Substitutions in a nanobody against bacterial gluconokinase

Target, bacterial gluconokinase: MGVCGSGKTTIGRLLAKRLEWAFLEADTFHLSEARRRMAQGKPLDEADRGPWIGRIAEALAAQVARREDTVLACSALRAIHRDRLARVAGGGWHVVHLSGAPELIAERLRERRDHYAGPELLESQLATLESPKDAQNLSIDQSPEALVESIASWLDEESSPT

Starting nanobody, numbered sequentially along its chain: QVQLQESGGGLVQAGGSLRLSCAASGGDIILPLMGWFRQAPGKEREFVAASDYFEGDTYYADSVRGRFTISRDNAKNTVYLEMNSLKPEDTAVYYCAASLAFTPRYARRGIYDFWGQGTQVTVSS

Predicted starting complex, target first:
């Protein structure tokens, strides 16, 4: 998880490839109207956020039913939304929080071609963020490769039988 | 509900060409993986080709590589399969498929969430 520009999609895709897991991108579950609003720098409306999380939860439930290990790239800024996803995922739920200085995130947003992740959206998401209590916290001031290996090593430790 | 509708099937002579289309409607979401499967009479459904929304990567079964080309029009939520140098063994019902979850490894064997009704392709000798 993380705010826009934190690298959650990039890291999520690389991690899924590294682990040979399925990949879910939460941003593909926005309706076109919500995508247009966010492309204009407007935050996701609270009325839109609940149904959006609901669509993600349904897709995640399908992965659980299929027993498909899955990486989910999702901002998941509100604790209530993370709790909903965790209940669907069950006992194999692990959270990685990608964080960094707002200046670094803003710099990375300028390097991307994705227009609905602008500075105004970043400020709104930082204001909405309820930091996770039970997560691996990683600074984005590292290479993507280093981040992926840190996560993979952490997941091996969490799932190793003793 | 996402619905997939195939079109462009038909009868063609060996060596001929066809272009299949698959339009997605109803969901108003982005489909990260769209592709084609086929099923000949008495055989299991097999992978043909797939296209990734994010990187634009394409994946092909060995039996069709170099003869078939997959492409996407993201503005129309449509995937295309251009089939050239058709052979009688290409005769099958062709199904469009789409997935909400993706990894490159699973494009050929991935679990697809949505399926079309199929369109018949018949290649005569």
């Amino acid at each position: 998880m993380g705010v826009c520009g934190s690298g959650k999609t990039t890291i999520g895709r690389l991690l899924a490839k590294r682990l040979e897991w399925a990949f879910l991108e939460a941003d593909t579950f926005h309706l076109s109207e919500a995508r247009r609003r966010m492309a204009q720098g407007k935050p996701l409306d609270e009325a839109d956020r609940g149904p959006w999380i609901g669509r993600i939860a349904e897709a995640l439930a399908a992965q659980v039913a299929r027993r498909e290990d899955t990486v989910l790239a999702c901002s998941a800024l509100r604790a209530i939304h993370r709790d909903r996803l965790a209940r669907v995922a069950g006992g194999g739920w692990h959270v990685v929080h990608l964080s960094g200085a707002p200046e670094l995130i803003a710099e990375r947003l300028r390097e991307r071609r994705d227009h609905y992740a602008g500075p105004e959206l970043l400020e709104s998401q930082l204001a909405t963020l309820e930091s996770p209590k039970d997560a691996q916290n990683l600074s984005i001031d590292q290479s993507p490769e280093a981040l992926v290996e840190s996560i993979a090593s952490w997941l091996d430790e969490e799932s190793s039988p003793t | 509900q996402v619905q997939l509708q195939e079109s462009g099937g038909g009868l063609v002579q060996a060596g001929g060409s066809l272009r299949l289309s698959c339009a997605a409607s109803g969901g108003d979401i982005i489909l990260p993986l769209m592709g084609w499967f086929r099923q000949a009479p008495g055989k299991e459904r097999e992978f043909v080709a797939a296209s990734d929304y994010f990187e634009g990567d394409t994946y092909y079964a060995d039996s069709v590589r170099g003869r078939f080309t997959i492409s996407r029009d993201n503005a129309k939520n449509t995937v295309y399969l251009e089939m050239n140098s058709l052979k009688p063994e290409d005769t099958a019902v062709y199904y469009c498929a789409a997935s909400l979850a993706f990894t490159p490894r699973y494009a050929r064997r991935g679990i697809y969430d949505f399926w079309g009704q199929g369109t018949q392709v018949t290649v005569s000798s």

All structures and binding effects here were computed, and none was tested by experiment.

The first mutant carried Pro32Ser in CDR1, where the proline rested against target Thr28. It was predicted to bind about as well as the starting design, which remained the baseline. Serine only grazed that threonine, while the backbone of binder Asp28 gained a hydrogen bond to target Arg35. The proline's packing seemed dispensable.

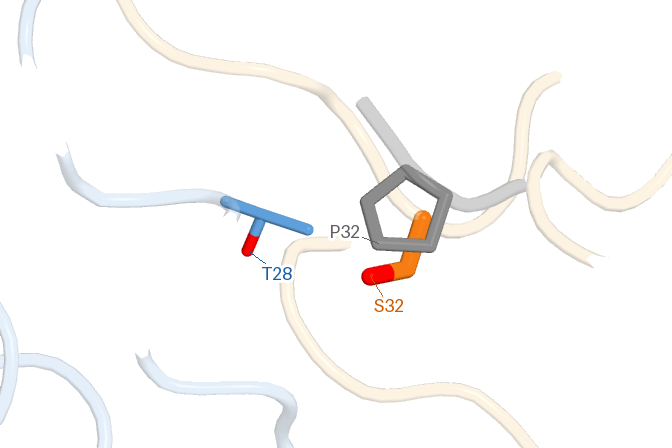
Pro32Ser beside target Thr28, with the old side chain in gray, the new one in orange and the target in blue. Throughout, dashed lines are the polar contacts of just the one model drawn; only those that persist from model to model count as bonds in the text.

Asp28His and Ile29Val in CDR1 were combined with Phe102Arg and Ile111Leu in CDR3. Asp28 had touched target Leu31 and hydrogen-bonded to Ser32, and Ile29 had packed against target Phe29. Phe102 had shared a backbone hydrogen bond with target Phe23, and Ile111 had contacted target Arg66 and Glu68. In the model, these substitutions strongly disfavored the interaction. Val29 and Arg102 kept the old contacts, but His28 and Leu111 held the target only through their backbones. Lost side-chain interactions may have contributed, though no single substitution could be blamed.

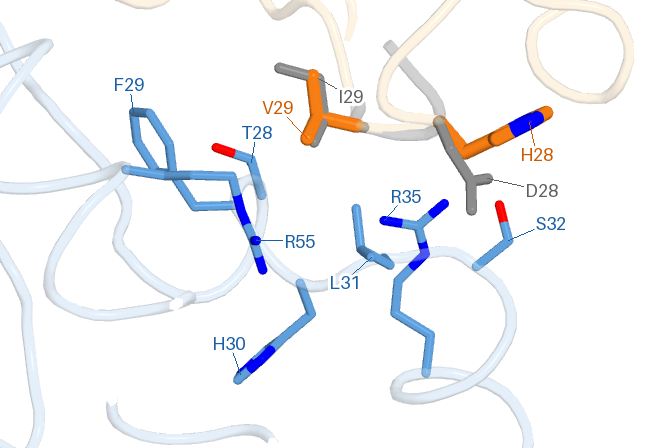
Asp28His and Ile29Val near target Phe29, Leu31, Ser32 and Arg35.

The next mutant combined Ile29Trp, Phe54Tyr, Leu100Met and Asp113Glu. Ile29 and the CDR3 residue Leu100 had both packed against target Phe29. Phe54 in CDR2 had lain against target Arg13, Glu25 and Thr28, and Asp113 in CDR3 had formed a salt bridge with target Arg66. Predicted binding came out far worse than the baseline. The model found no reliable placement for the nanobody. Tryptophan was the largest increase in bulk and might have crowded the interface, but its effect was not isolated.

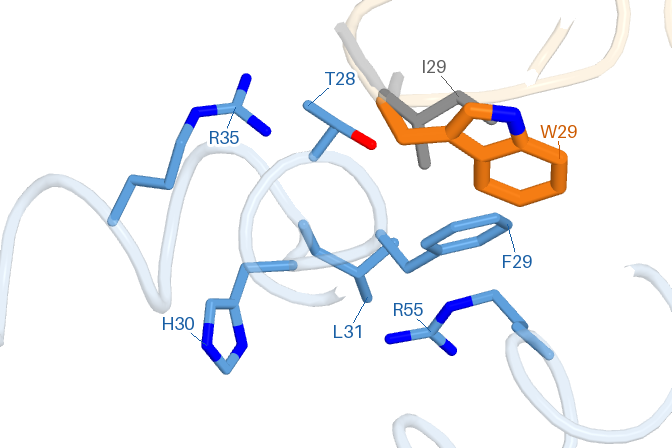
Ile29Trp near target Thr28, Phe29 and Leu31.

Thr103Asn changed a CDR3 residue that touched Ala22 on a target strand. This mutant was no different from the baseline in predicted binding and was not kept. Asparagine retained the contact, also packed against target Trp21 and hydrogen-bonded to its backbone. The new bond may only have repaid the cost of stripping water from the amide.

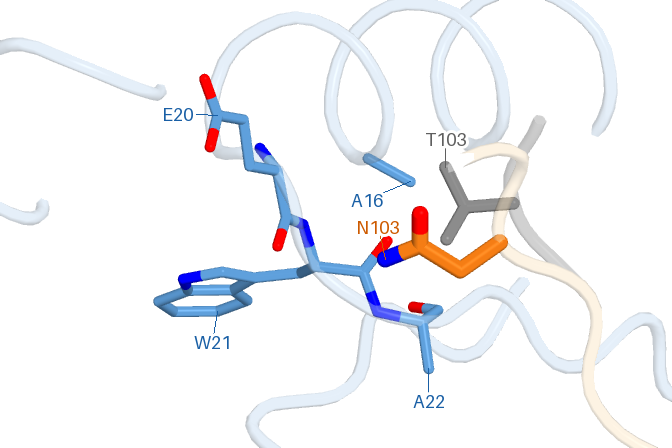
Thr103Asn near target Trp21 and Ala22.

Glu55Ser, Phe102Asn, Tyr106Trp and Asp113Arg were tried together. Glu55 in CDR2 and Asp113 had formed salt bridges with target Arg13 and Arg66, respectively. Phe102 had bonded to the backbone of target Phe23, and Tyr106 in CDR3 had only brushed target Glu68. The interaction was predicted to be heavily disfavored, and no dependable complex emerged. Removing both acids, and putting a positive charge where one had faced an arginine, offered a plausible but unconfirmed explanation.

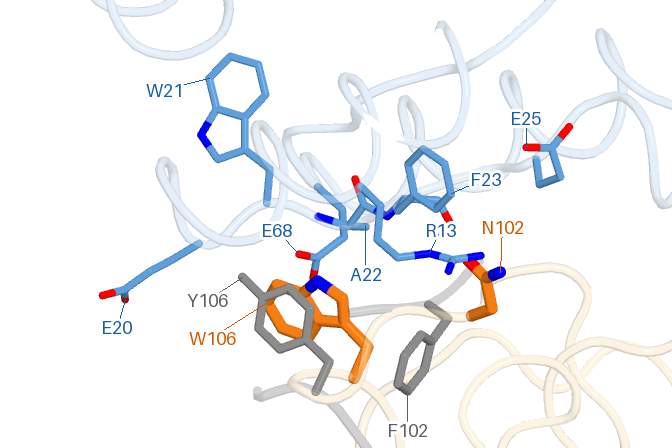
Tyr106Trp and Phe102Asn near target Glu20, Phe23 and Glu68.

Glu55Trp, on its own, replaced the glutamate that packed against target Arg13 and paired with its charge. Against the baseline, the computed result was far worse. The nanobody had no convincing bound position. Since the earlier mutant with a small serine here had also fared badly, loss of the charge pair was a likely cause, though the indole's bulk could have added to it.

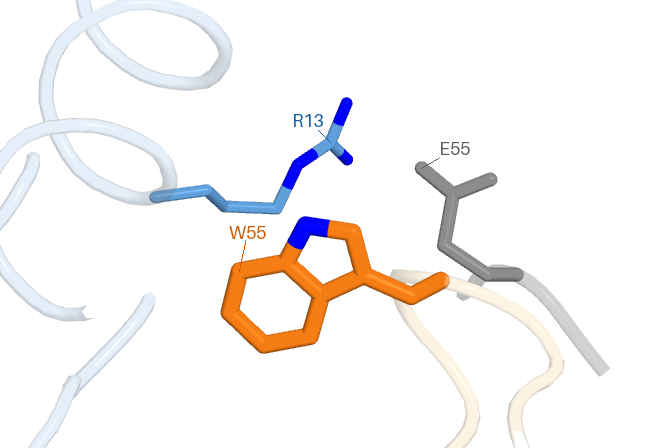
Glu55Trp beside target Arg13.

Asp52Glu and Asp57Glu in CDR2 were combined with Phe102Trp and Arg105Lys in CDR3. Asp52 had formed a salt bridge with target Arg13, while Asp57 had no stable contact. Phe102 had held target Phe23 through the backbone, and Arg105 had paired with target Glu20. This mutant was predicted to be a stronger binder and became the baseline, with all four substitutions carried forward. Glu52 hardly reached target Arg13, but the longer Glu57 formed a salt bridge with target Lys17. Trp102 kept the backbone bond and added packing against target Arg13, Lys17 and Phe23, and Lys105 preserved the pairing with target Glu20. The broader ring and the new charge pair were both plausible sources of the gain, but they could not be separated.

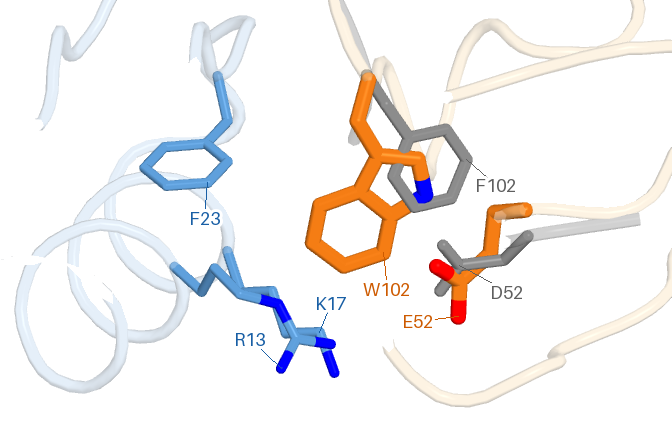
Phe102Trp and Asp52Glu near target Arg13, Lys17 and Phe23.

Met34Ser shortened a CDR1 residue that had no lasting contact with the target. The modeled interaction was essentially unaffected, and methionine was retained. Serine made no contact either, as expected for a position outside the interface.

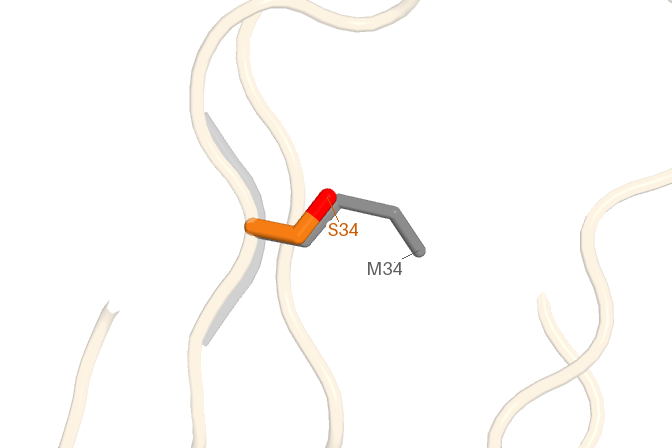
Met34Ser, with no target residue close enough to be drawn.

Ile30Tyr altered a CDR1 residue that packed against target Thr28 and Arg35 and shared a backbone hydrogen bond with that threonine. Predicted binding fell far below the baseline. Tyrosine still touched both residues, but the backbone bond was gone. A new salt bridge from binder Asp28 to target Arg35 and a hydrogen bond from binder Thr103 to the backbone of target Trp21 did not compensate. The larger ring probably shifted the loop out of its close fit.

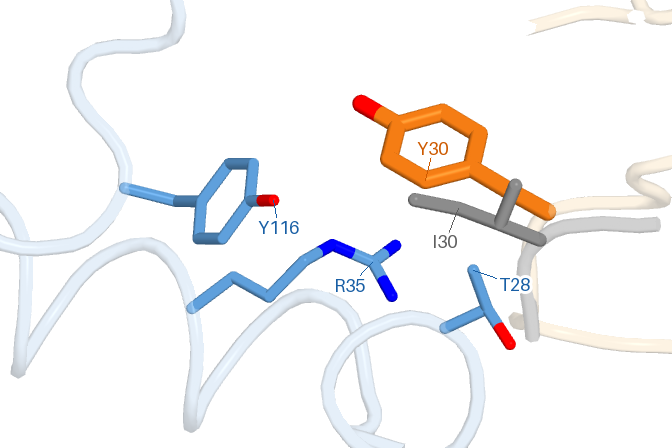
Ile30Tyr near target Thr28, Arg35 and Tyr116.

Ile29Pro replaced the isoleucine lying against target Phe29. The mutant was a weaker predicted binder than the baseline. Proline lost that contact and only skimmed target Thr28, although the backbone of binder Asp28 gained a hydrogen bond to target Arg35. The compact ring probably lacked the reach to cover the target's phenylalanine.

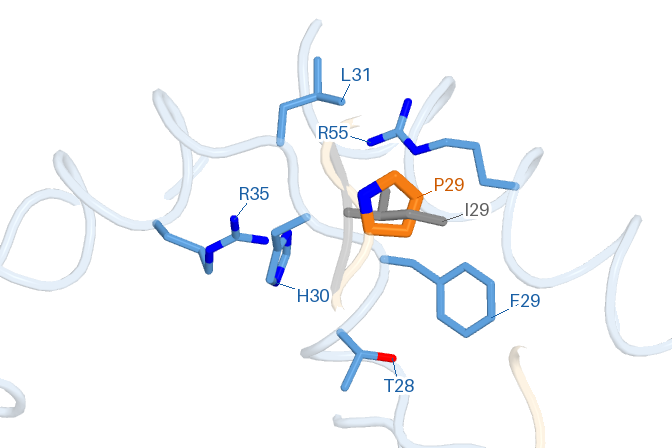
Ile29Pro near target Thr28 and Phe29.

Ile29Val was then combined with three reversions, Glu57Asp, Trp102Phe and Lys105Arg. In the baseline, these positions contacted target Phe29, Lys17, the Arg13–Lys17–Phe23 patch and Glu20, respectively. The interaction was disfavored in the model. Valine still touched target Phe29, but Asp57 lost the salt bridge, Phe102 kept only its backbone bond, and Arg105 scarcely met target Glu20. This fitted the idea that the lost contacts were useful, although the valine confounded the comparison.

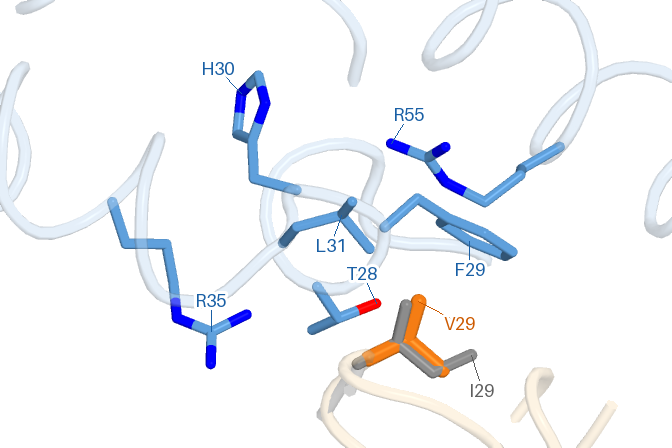
Ile29Val near target Thr28, Phe29 and Leu31.

Leu100Arg put a long, charged side chain in place of the leucine that touched target Phe29. Computed binding was better than the baseline, and Arg100 was carried forward. Arginine kept the contact and extended to Ala59 on a target helix. Its long hydrocarbon stem probably preserved the leucine's packing while covering more surface. Target Glu58 lay nearby, but no salt bridge was seen.

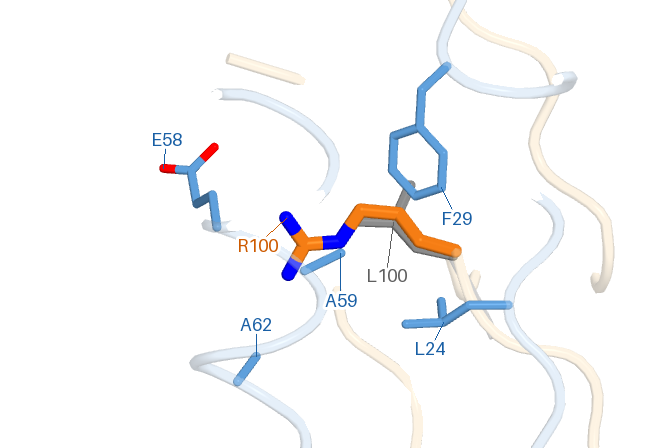
Leu100Arg near target Phe29, Glu58 and Ala59.

Another mutant carried Ile29Thr, Phe54Tyr, Glu55Phe and Asp113Ser. Ile29 had packed against target Phe29, and Phe54 against target Arg13, Phe23, Glu25 and Thr28. Glu55 and Asp113 had paired with target Arg13 and Arg66. The mutant was predicted to be a much weaker binder than the baseline and could not be placed reliably. Losing Glu55 might have been enough, given the earlier single substitution there, so little could be concluded about the other changes.

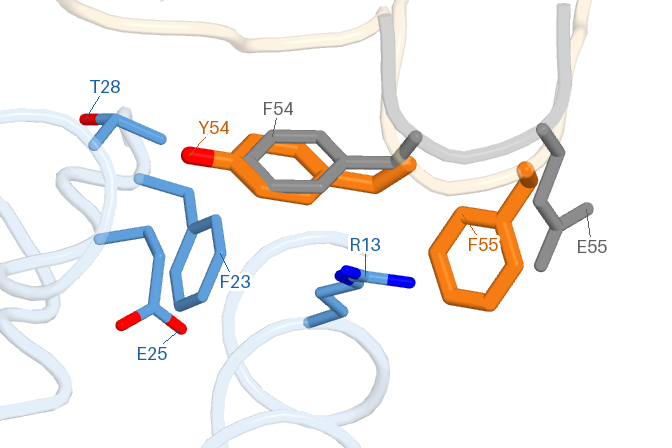
Phe54Tyr and Glu55Phe near target Arg13, Phe23, Glu25 and Thr28.

Ile29Val was tried alone, trimming one carbon from the side chain against target Phe29. With this substitution, the predicted interaction was less favorable than the baseline. Valine still reached the ring, and the backbone of binder Asp28 bonded to target Arg35, so the contacts did not explain the loss. As with proline, a shorter side chain may have filled the space less well. The valine could therefore have contributed to the losses in both earlier mutants that contained it.

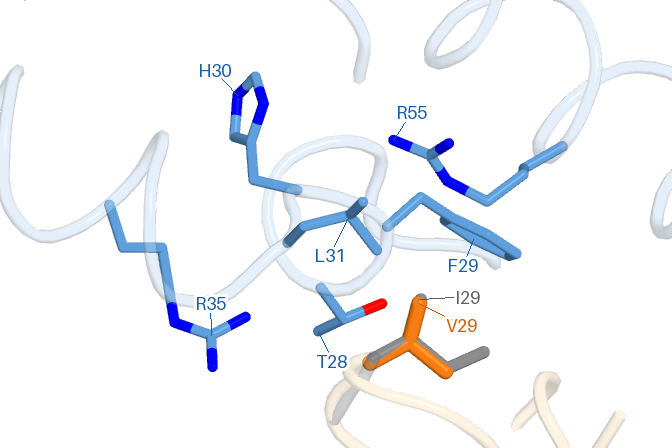
Ile29Val near target Phe29, His30 and Leu31.

Asp28Gln, Ile30Asp and Pro32His in CDR1 were combined with Asp113Trp. Asp28 had hydrogen-bonded to target Ser32, Ile30 and Pro32 had packed against target Thr28, and Asp113 had paired with target Arg66. The computed outcome was far worse than the baseline, with no trustworthy bound arrangement. Placing a charge at a nonpolar packing position while removing a salt bridge could have disrupted both CDR1 and CDR3, but the individual effects remained unknown.

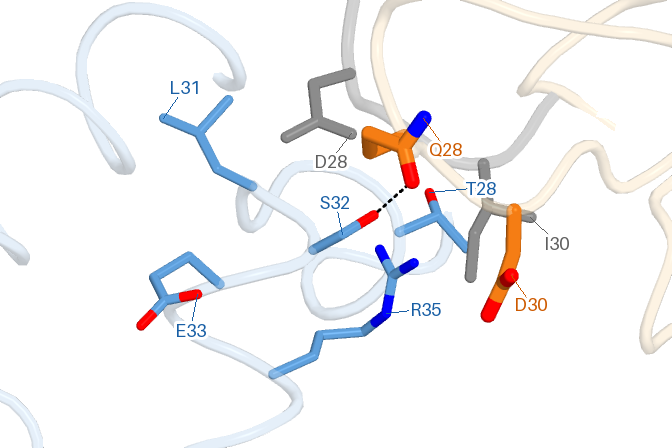
Asp28Gln and Ile30Asp near target Thr28, Leu31, Ser32 and Arg35.

Ala107Pro changed a CDR3 residue that made no steady contact with the target. The mutant was predicted to bind more strongly than the baseline and was kept. Proline made no contact itself, but binder Pro104 now packed against target Glu20, and binder Lys105 against target Glu68. Binder Glu55 also gained a salt bridge to target Lys17. Proline restricts the backbone and may have held CDR3 in a shape that suited the target.

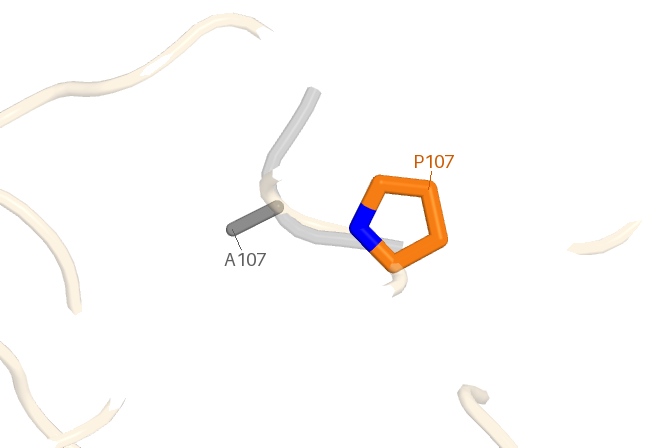
Ala107Pro, with no target residue near enough to be drawn.

The best design carried Asp52Glu, Asp57Glu, Leu100Arg, Phe102Trp, Arg105Lys and Ala107Pro. Its modeled interface was well defined, and its predicted binding was far better than that of the starting nanobody.

Final nanobody: QVQLQESGGGLVQAGGSLRLSCAASGGDIILPLMGWFRQAPGKEREFVAASEYFEGETYYADSVRGRFTISRDNAKNTVYLEMNSLKPEDTAVYYCAASRAWTPKYPRRGIYDFWGQGTQVTVSS

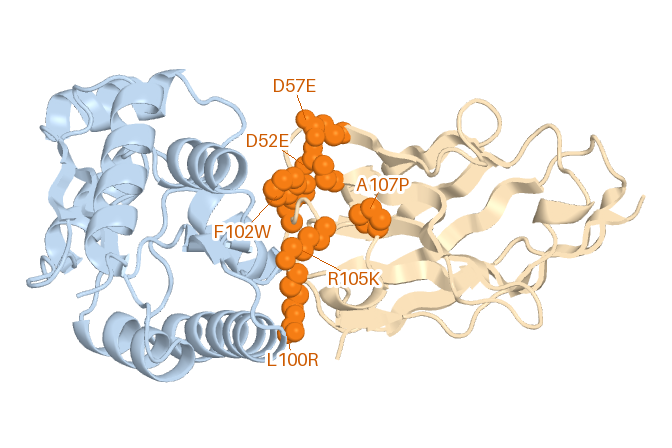
The whole final complex, with the target in pale blue, the binder in pale orange and the side chains that differ from the start as orange spheres.

Overall, the predictions favored a close aliphatic fit in CDR1, with Ile29 against target Phe29 and Ile30 against target Thr28 and Arg35. Beside them, Asp28 hydrogen-bonded to target Ser32. In CDR2, they favored an acid at position 55 facing target Arg13 and Lys17, next to the aromatic packing of Phe54. Glu52 and Glu57 had no steady contacts in the final model, so their value was uncertain.

In CDR3, the predictions favored a long arginine at position 100, spanning target Phe29 and Ala59, and a proline at 107 that probably shaped the loop. Trp102 covered target Lys17 and Phe23 while keeping the backbone bond, Lys105 ended up paired with target Glu68, and Asp113 paired with target Arg66, though none of these was tested alone. Binder positions 32, 34 and 103 tolerated the substitutions tried. The changes to avoid, according to the models, were shortening Ile29, putting a bulky aromatic at position 30 and giving up the charge of Glu55.